The target was a phosphoesterase from Lactobacillales: MFVVMSDSHYDRDVVQSIKSKYLNEATAIFHCGDSELPSSDEIWQGITVVAGNCDYDSGYHDFLTQEVEGKKVLITHGHLFYVGLGLDRYSYFAEEKNADIALFGHIHQPVAQKINNILYVNPGSVAQPRGKYDIKMYAIIEIEGEEFKVSYRNLQHEPIPELQFRL

The starting nanobody, numbered sequentially along its chain, was: QLQLVESGGGLVQPGGSLRLSCEASGFTDGLDYMGWYRQAPGKQRELVAYIVGERLNIYADSVKGRFTISRDNAKNTVYLQMNSLRPEDTAIYYCAKLEETSSGDDLQYWGKGTPVTVSS

Backbone model:
């Protein structure tokens, strides 16, 4: 299973809590950026992390790809593709990268949808939720045969019942 | 004050070429995050090509290998070179620029569009 968090905005303790919960269970842990922590922080050991628009540390990459459980995972914050105005720019990039899963942040809102056989997931924000769900959250992605199960959890690590998807 | 002005559209035969220009005026942040969209009659506006930062361009699959986006920073102009044109490329072509305000809102500026007709 993949654990995906984003937009933690200086809250190192929340990143540590999620890391500690899942480090020995997850096949990958992702942070989609805007952590506002140094790229050299030990917390990133065992976490794939990218720069958001609030991360000025040149030690971060703007995007990364990683192969996990036979799937190619693309991760970026999304600000370079203006994902707040839609996914058309990011989706063309994800197709060019031959991604199976495309992770992003920036808008602080949960998104789980499949476009042209690529799964797009935004885990929301662990610090500053926006939009309909005023809940600090992160996402879990599970591969079940040819389907993806995407679920969201609050900071008490409890499922959010209305945010469960099979795609 | 802030303007995007497209030019270079017209009538062209299948297999022909056109070069569209978009002059950006009033913007102080360069030509990053600019792109071309098109809208055919009865269809939704779709992304054609987009500049991501200094080095990365992305294209719709339908135009890859035929269209090239480029820029001339000295002229504040973004170009779309369209080769091997097909009737399916007939549309109004719009230039767009994406910006982030100081309050963190994303804005998208549009030009007025330049029509392209590909017809024998």
């Amino acid at each position: 299973m993949f654990v995906v968090m984003s937009d933690s905005h200086y809250d190192r303790d929340v990143v540590q809590s999620i890391k500690s919960k899942y480090l020995n269970e997850a096949t990958a842990i992702f942070h989609c950026g805007d952590s506002e922590l140094p790229s050299s922080d030990e917390i990133w050991q065992g976490i794939t992390v990218v720069a958001g628009n609030c991360d000025y540390d040149s030690g971060y990459h703007d995007f990364l790809t990683q192969e996990v459980e036979g799937k190619k995972v693309l991760i970026t914050h999304g600000h370079l593709f203006y994902v707040g105005l839609g996914l058309d720019r990011y989706s063309y990039f994800a197709e060019e990268k031959n991604a199976d899963i495309a992770l992003f942040g920036h808008i602080h809102q949960p998104v789980a949808q499949k476009i042209n056989n690529i799964l797009y997931v935004n885990p929301g924000s662990v610090a500053q939720p926006r939009g309909k769900y005023d809940i600090k959250m992160y996402a879990i992605i599970e591969i079940e045969g040819e389907e993806f199960k995407v679920s969201y959890r609050n900071l008490q690590h409890e499922p959010i019942p209305e945010l469960q998807f099979r795609l | 004050q802030l303007q995007l002005v497209e030019s270079g559209g017209g009538l062209v035969q299948p297999g022909g070429s056109l070069r569209l220009s978009c002059e950006a005026s009033g913007f102080t942040d360069g030509l990053d995050y600019m792109g071309w969209y098109r809208q055919a009659p009865g269809k939704q506006r779709e992304l054609v090509a987009y500049i991501v930062g200094e080095r990365l361009n992305i294209y719709a699959d339908s135009v890859k290998g035929r269209f090239t986006i480029s820029r001339d920073n000295a002229k504040n102009t973004v170009y779309l070179q369209m080769n091997s044109l097909r009737p399916e490329d007939t549309a109004i072509y719009y230039c767009a620029k994406l910006e982030e305000t100081s309050s963190g809102d994303d804005l998208q500026y549009w030009g007025k569009g330049t029509p392209v007709t590909v017809s024998s």

None of these binders was made or assayed, so all structures and effects on binding are predictions.

The first variant, L56D, replaced a CDR2 leucine that rested on target Phe93. Predicted affinity fell sharply from that of the starting design. No reliable pose emerged, but a carboxylate probably made a poor substitute for a nonpolar side chain against an aromatic ring.

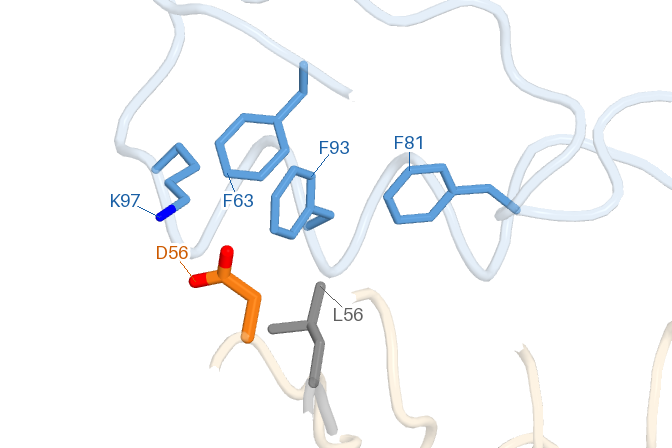
L56D is shown near target Phe81 and Phe93, with the old side chain gray, the new one orange and target residues blue. Each close-up shows one of several predicted models, with close polar atoms joined by dashes; some don't hold up in repeat predictions, and the text doesn't count them.

Y50W+L98H changed two binder residues that packed against target Arg89. Tyr50 also hydrogen-bonded to the backbone of target Leu80, and Leu98 touched target Tyr82. The pair scored far below the starting design. Its placement was uncertain, and neither substitution could be blamed separately.

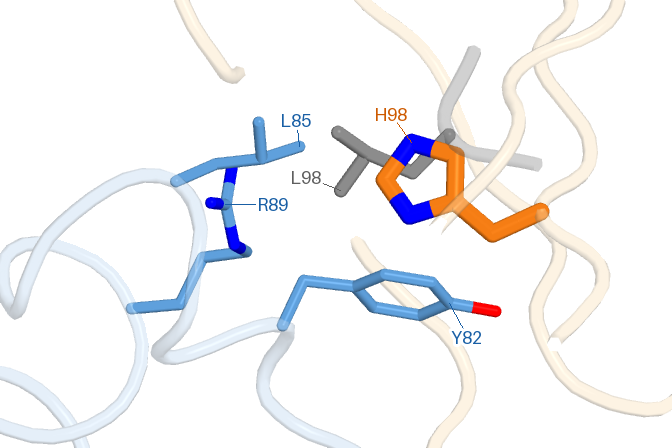
L98H is shown with target Tyr82, Leu85 and Arg89.

Y33M removed a CDR1 tyrosine that lay against target Leu80 and Tyr82. The calculation disfavored it. The new contacts could not be assigned, though a flexible methionine may have covered this patch less well than a flat ring.

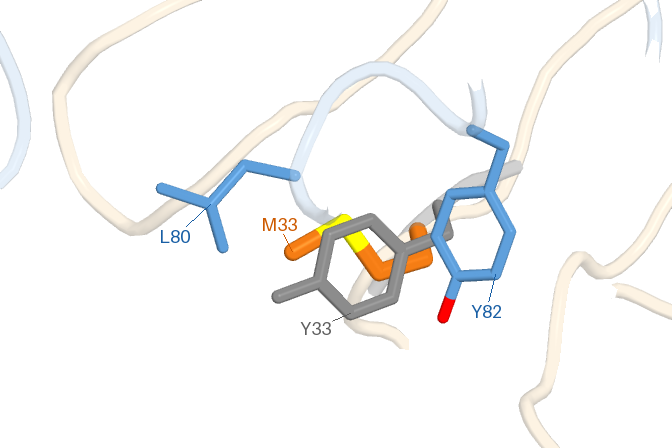
Y33M appears beside target Leu80 and Tyr82.

L98D put an acid in place of the CDR3 leucine that contacted target Tyr82 and Arg89. Predicted affinity increased greatly, and this became the running best. Asp98 formed a salt bridge with target Arg89 and packed against target Tyr82 and Leu85. Binder Leu56 and Gln108 gained contacts with target Phe81 and Leu85, respectively, while binder Tyr50 lost its hydrogen bond. Giving the arginine a countercharge was the likely source of the gain.

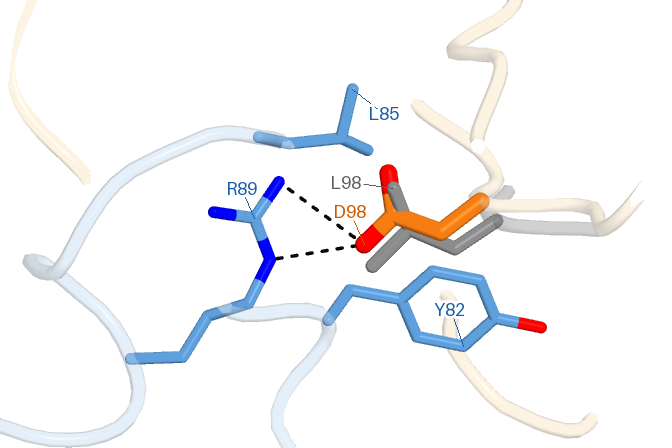
L98D is drawn with target Tyr82, Leu85 and Arg89.

Q108E altered the CDR3 glutamine that now leaned on target Leu85. It scored level with the running best and was not kept. Glu108 retained that contact and added a salt bridge to target Arg89, perhaps worth little because binder Asp98 already paired with that charge.

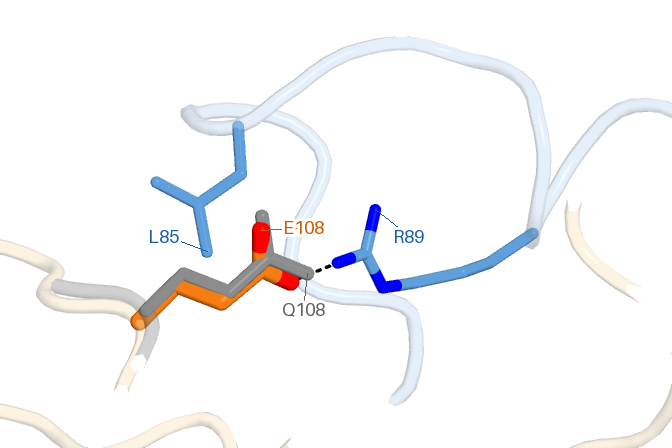
Q108E is shown near target Leu85 and Arg89.

D106L exchanged a CDR3 aspartate lying against target Tyr82 and Leu85 for leucine. The substitution was predicted to be tolerated, without a gain, and was not carried forward. Leu106 kept both contacts and added target Gly84, suggesting that charge was not essential here.

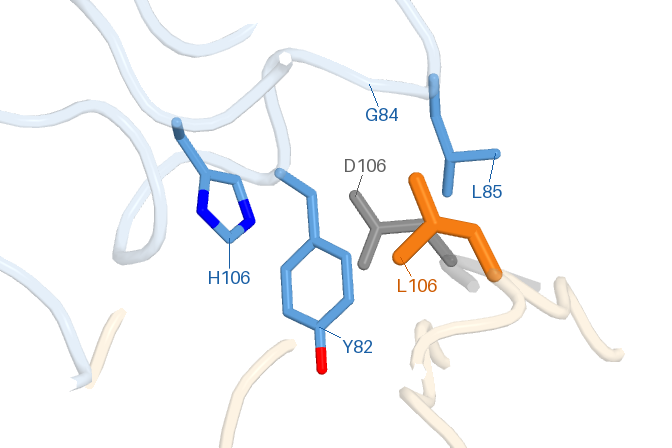
D106L appears with target Tyr82, Gly84, Leu85 and His106.

Y33I+V52W+E99L+D106E spanned all three CDRs. Binder Tyr33 had touched target Leu80 and Tyr82, Val52 target Leu80 and Phe81, and Asp106 target Tyr82 and Leu85, while Glu99 only grazed target Tyr82. The calculation strongly disfavored the variant. Ile33 lost target Leu80, Trp52 lost target Phe81, and Leu99 stayed peripheral. Glu106 hydrogen-bonded to target His106 and the Gly84 backbone, but the lost packing, which extended to binder Ile58 and Asp98, apparently mattered more.

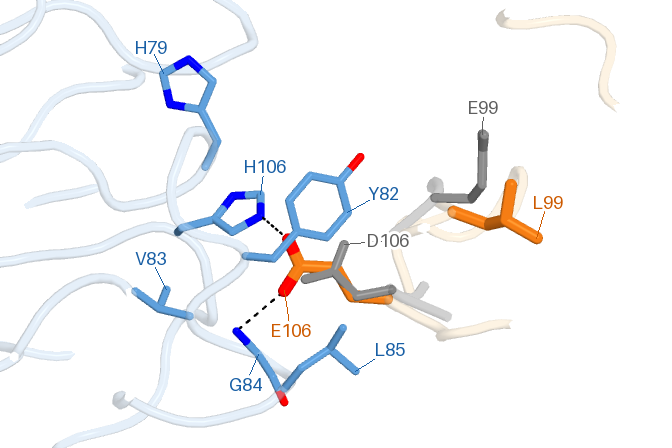
D106E and E99L are shown around target Tyr82, Gly84, Leu85 and His106.

V52Y enlarged the CDR2 valine that sat against target Leu80 and Phe81. Predicted affinity decreased steeply. Tyr52 kept only target Phe81, and binder Leu56, Ile58 and Asp98 each lost a contact, although binder Asp106 gained a hydrogen bond to target His106. Like tryptophan before it, tyrosine seemed too bulky for this spot.

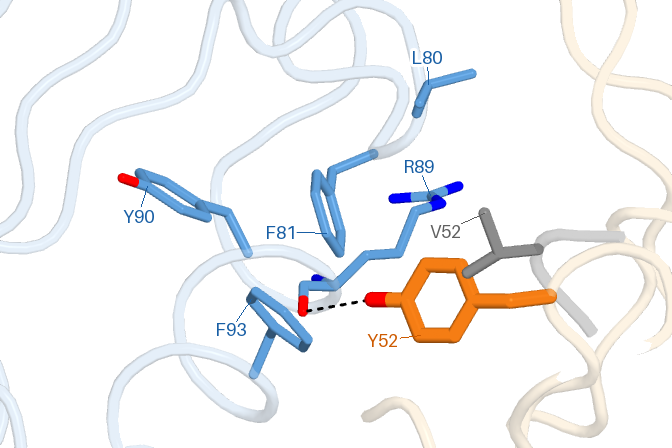
V52Y is drawn near target Leu80, Phe81, Arg89 and Phe93.

Y50R+D98S replaced two partners of target Arg89: the tyrosine packed against it and the aspartate that formed the salt bridge. The variant scored far below the running best and had no dependable pose. Removing the acid while placing a positive charge near the arginine plausibly turned attraction into repulsion.

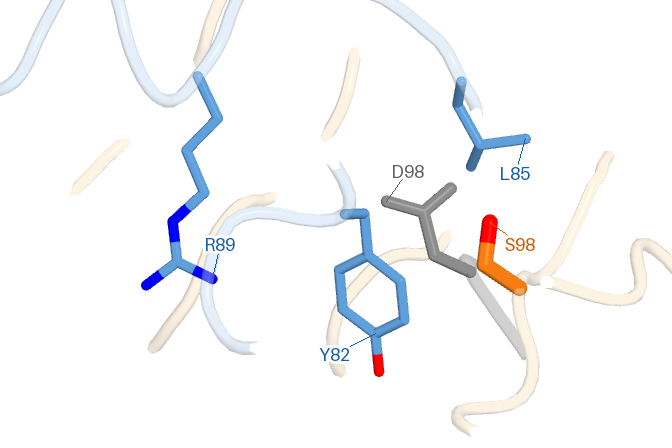
D98S is shown with target Tyr82, Leu85 and Arg89.

Y33M+Y59V+E99M+L107W changed the ring on target Leu80 and Tyr82, plus three binder residues that only brushed target Tyr92, Tyr82 and Leu85, respectively. It was predicted to be highly damaging. The binding geometry was unresolved; Y33M, already unfavorable alone, probably contributed.

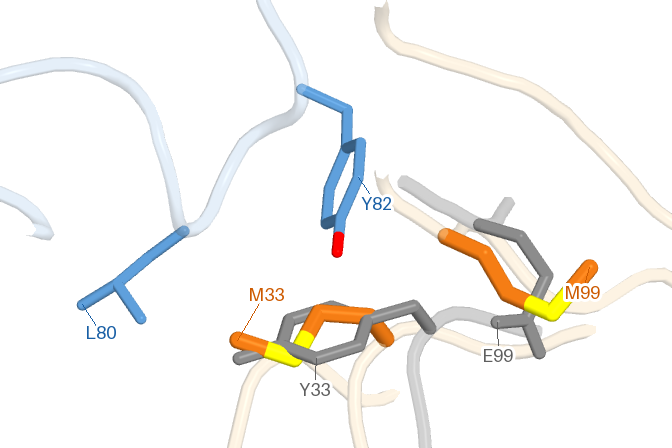
Y33M and E99M appear near target Leu80 and Tyr82.

R55I+E100L replaced a CDR2 arginine with no consistent target contact and a CDR3 glutamate that skimmed target Asn53 and Tyr82. The calculation favored the pair, making it the running best. Leu100 packed against both those residues, while Ile55 just reached target Asp62 and Leu80. Binder Asp106 gained contact with target Gly84 and a hydrogen bond to target His106, and binder Leu56 lost target Phe81. Added nonpolar packing may have helped, but neither substitution was tried alone.

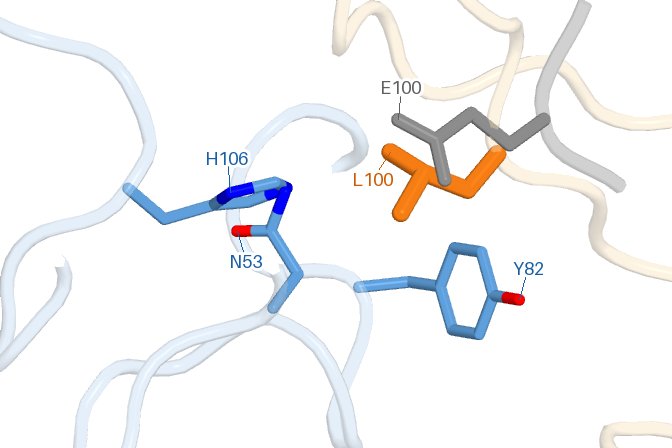
E100L is shown with target Asn53, Tyr82 and His106.

Y33F+I58L+L100E+D106E combined three conservative substitutions with a reversal. Binder Tyr33 had contacted target Leu80 and Tyr82, Ile58 target Arg89 and Tyr92, and Leu100 target Asn53 and Tyr82. Binder Asp106 had hydrogen-bonded to target His106 and the Gly84 backbone. The set was predicted to be advantageous, and all four were carried forward.

Leu58 now touched target Phe81 and Phe93 as well as Arg89 and Tyr92. Phe33 preserved the ring's contacts and Glu106 both hydrogen bonds, whereas Glu100 made only glancing contact and binder Gln108 left target Leu85. Leucine's shape may have suited the aromatic cluster better, though the gain could not be assigned to one substitution.

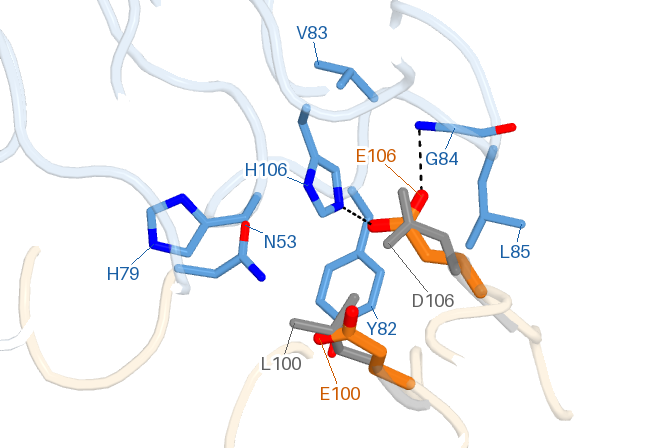
D106E and L100E are drawn with target Asn53, Tyr82, Gly84, Leu85 and His106.

L56R+L58Y+Y59N+D98I replaced both CDR2 leucines on that aromatic cluster, a tyrosine at the edge of target Tyr92, and the acid paired with target Arg89. Predicted affinity dropped greatly, and the binder could not be placed with confidence. Losing the salt bridge and the leucine packing together was a likely cause.

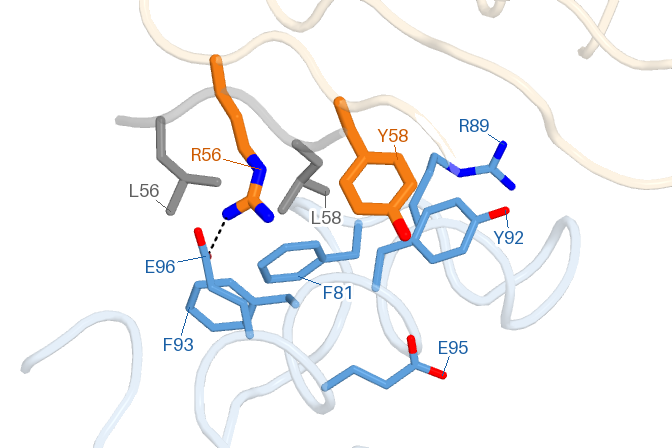
L58Y and L56R appear with target Phe81, Arg89, Tyr92 and Phe93.

In F33L+I55N+L56F+E106I, the outgoing Phe33 had touched target Leu80 and Tyr82, Ile55 target Leu80, and Leu56 target Phe93, while Glu106 had hydrogen-bonded to target Gly84 and His106. The variant scored far below the running best and gave no trustworthy pose. Isoleucine could not supply those hydrogen bonds, but leucine had been tolerated at binder position 106, so the other substitutions may have mattered more.

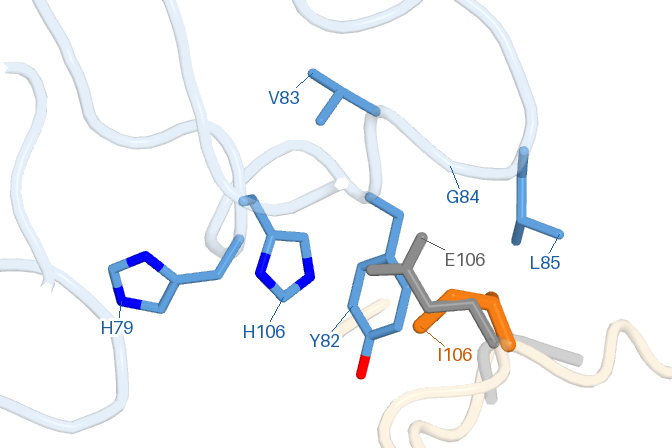
E106I is laid onto the earlier design's pose, near target Tyr82, Gly84, Leu85 and His106.

F33N+D98L removed the ring on target Leu80 and Tyr82 and returned the acidic partner of target Arg89 to leucine. The calculation disfavored it. Asn33 hydrogen-bonded to target Tyr82 but lost target Leu80, and Leu98 packed against target Tyr82 and Arg89 without a salt bridge. The new hydrogen bond apparently did not repay those losses.

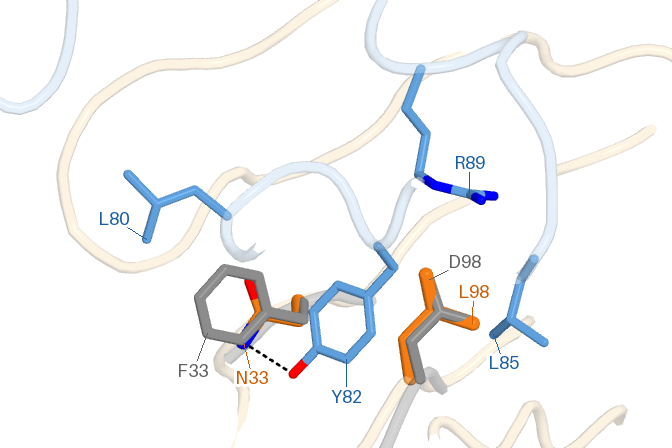
D98L and F33N are shown with target Leu80, Tyr82, Leu85 and Arg89.

L58T+E99V changed the leucine nestled among target Phe81, Arg89, Tyr92 and Phe93, and a glutamate that hardly reached target Tyr82. It was predicted to be very damaging. Thr58 kept only target Tyr92, and Val99 remained marginal. Binder Ile55 lost target Leu80, although binder Leu56 regained target Phe81. Threonine was probably too short and polar to fill the leucine's space.

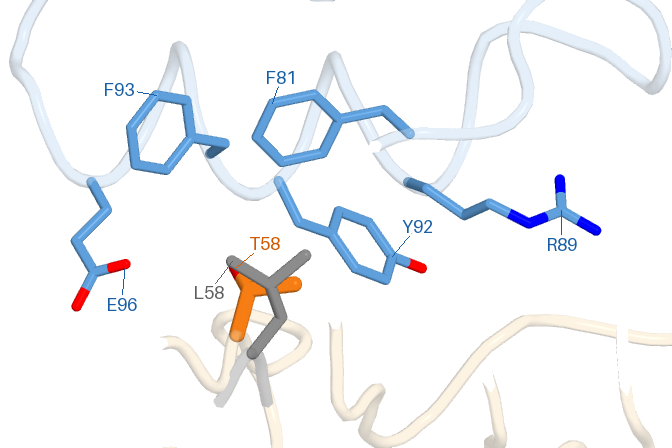
L58T is drawn among target Phe81, Arg89, Tyr92 and Phe93.

F33I+E99D replaced the ring on target Leu80 and Tyr82 and shortened the glutamate at the fringe of target Tyr82. Predicted affinity decreased sharply. Ile33 again touched only target Tyr82, and Asp99 stayed peripheral. Binder Leu58 lost target Arg89, while binder Gln108 regained target Leu85. The result fitted a need for a ring spanning both target residues, though E99D may have contributed.

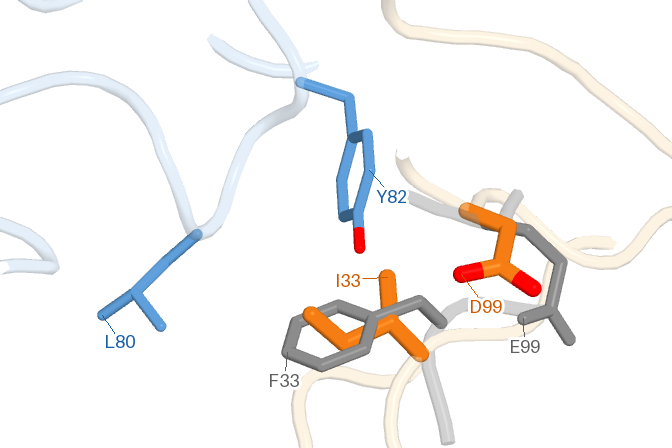
F33I and E99D appear beside target Leu80 and Tyr82.

The best design overall carried Y33F+R55I+I58L+L98D+D106E, had a confidently modelled interface and scored far above the start: QLQLVESGGGLVQPGGSLRLSCEASGFTDGLDFMGWYRQAPGKQRELVAYIVGEILNLYADSVKGRFTISRDNAKNTVYLQMNSLRPEDTAIYYCAKDEETSSGDELQYWGKGTPVTVSS

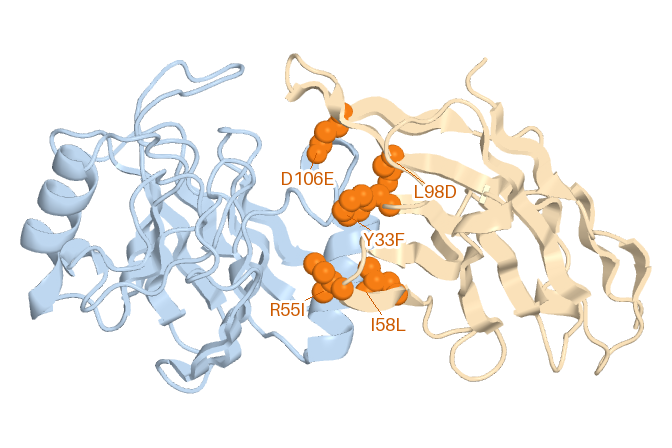
The final complex is shown with the target pale blue, the binder pale orange and side chains that differ from the start as orange spheres.

Against this target, the predictions favored a salt bridge to Arg89 surrounded by closely fitting nonpolar side chains. Aspartate at binder position 98 was the clearest single gain, and a second acid at 108 added no clear benefit. Binder Tyr37, Leu47 and Tyr50 completed the contacts around that arginine, together with Leu58. The target's Leu80, Phe81, Tyr82, Tyr92 and Phe93 were best matched by an aromatic ring at binder position 33, a compact valine at 52, and leucines at 56 and 58. Binder Ile55 added packing and Glu106 hydrogen-bonded to target Gly84 and His106, although these two and Leu58 were favored only in combinations. The calculation disfavored a bulky ring at binder position 52 and an acid at 56, as well as variants that removed the ring at 33, put a small polar residue at 58 or gave up the acid at 98.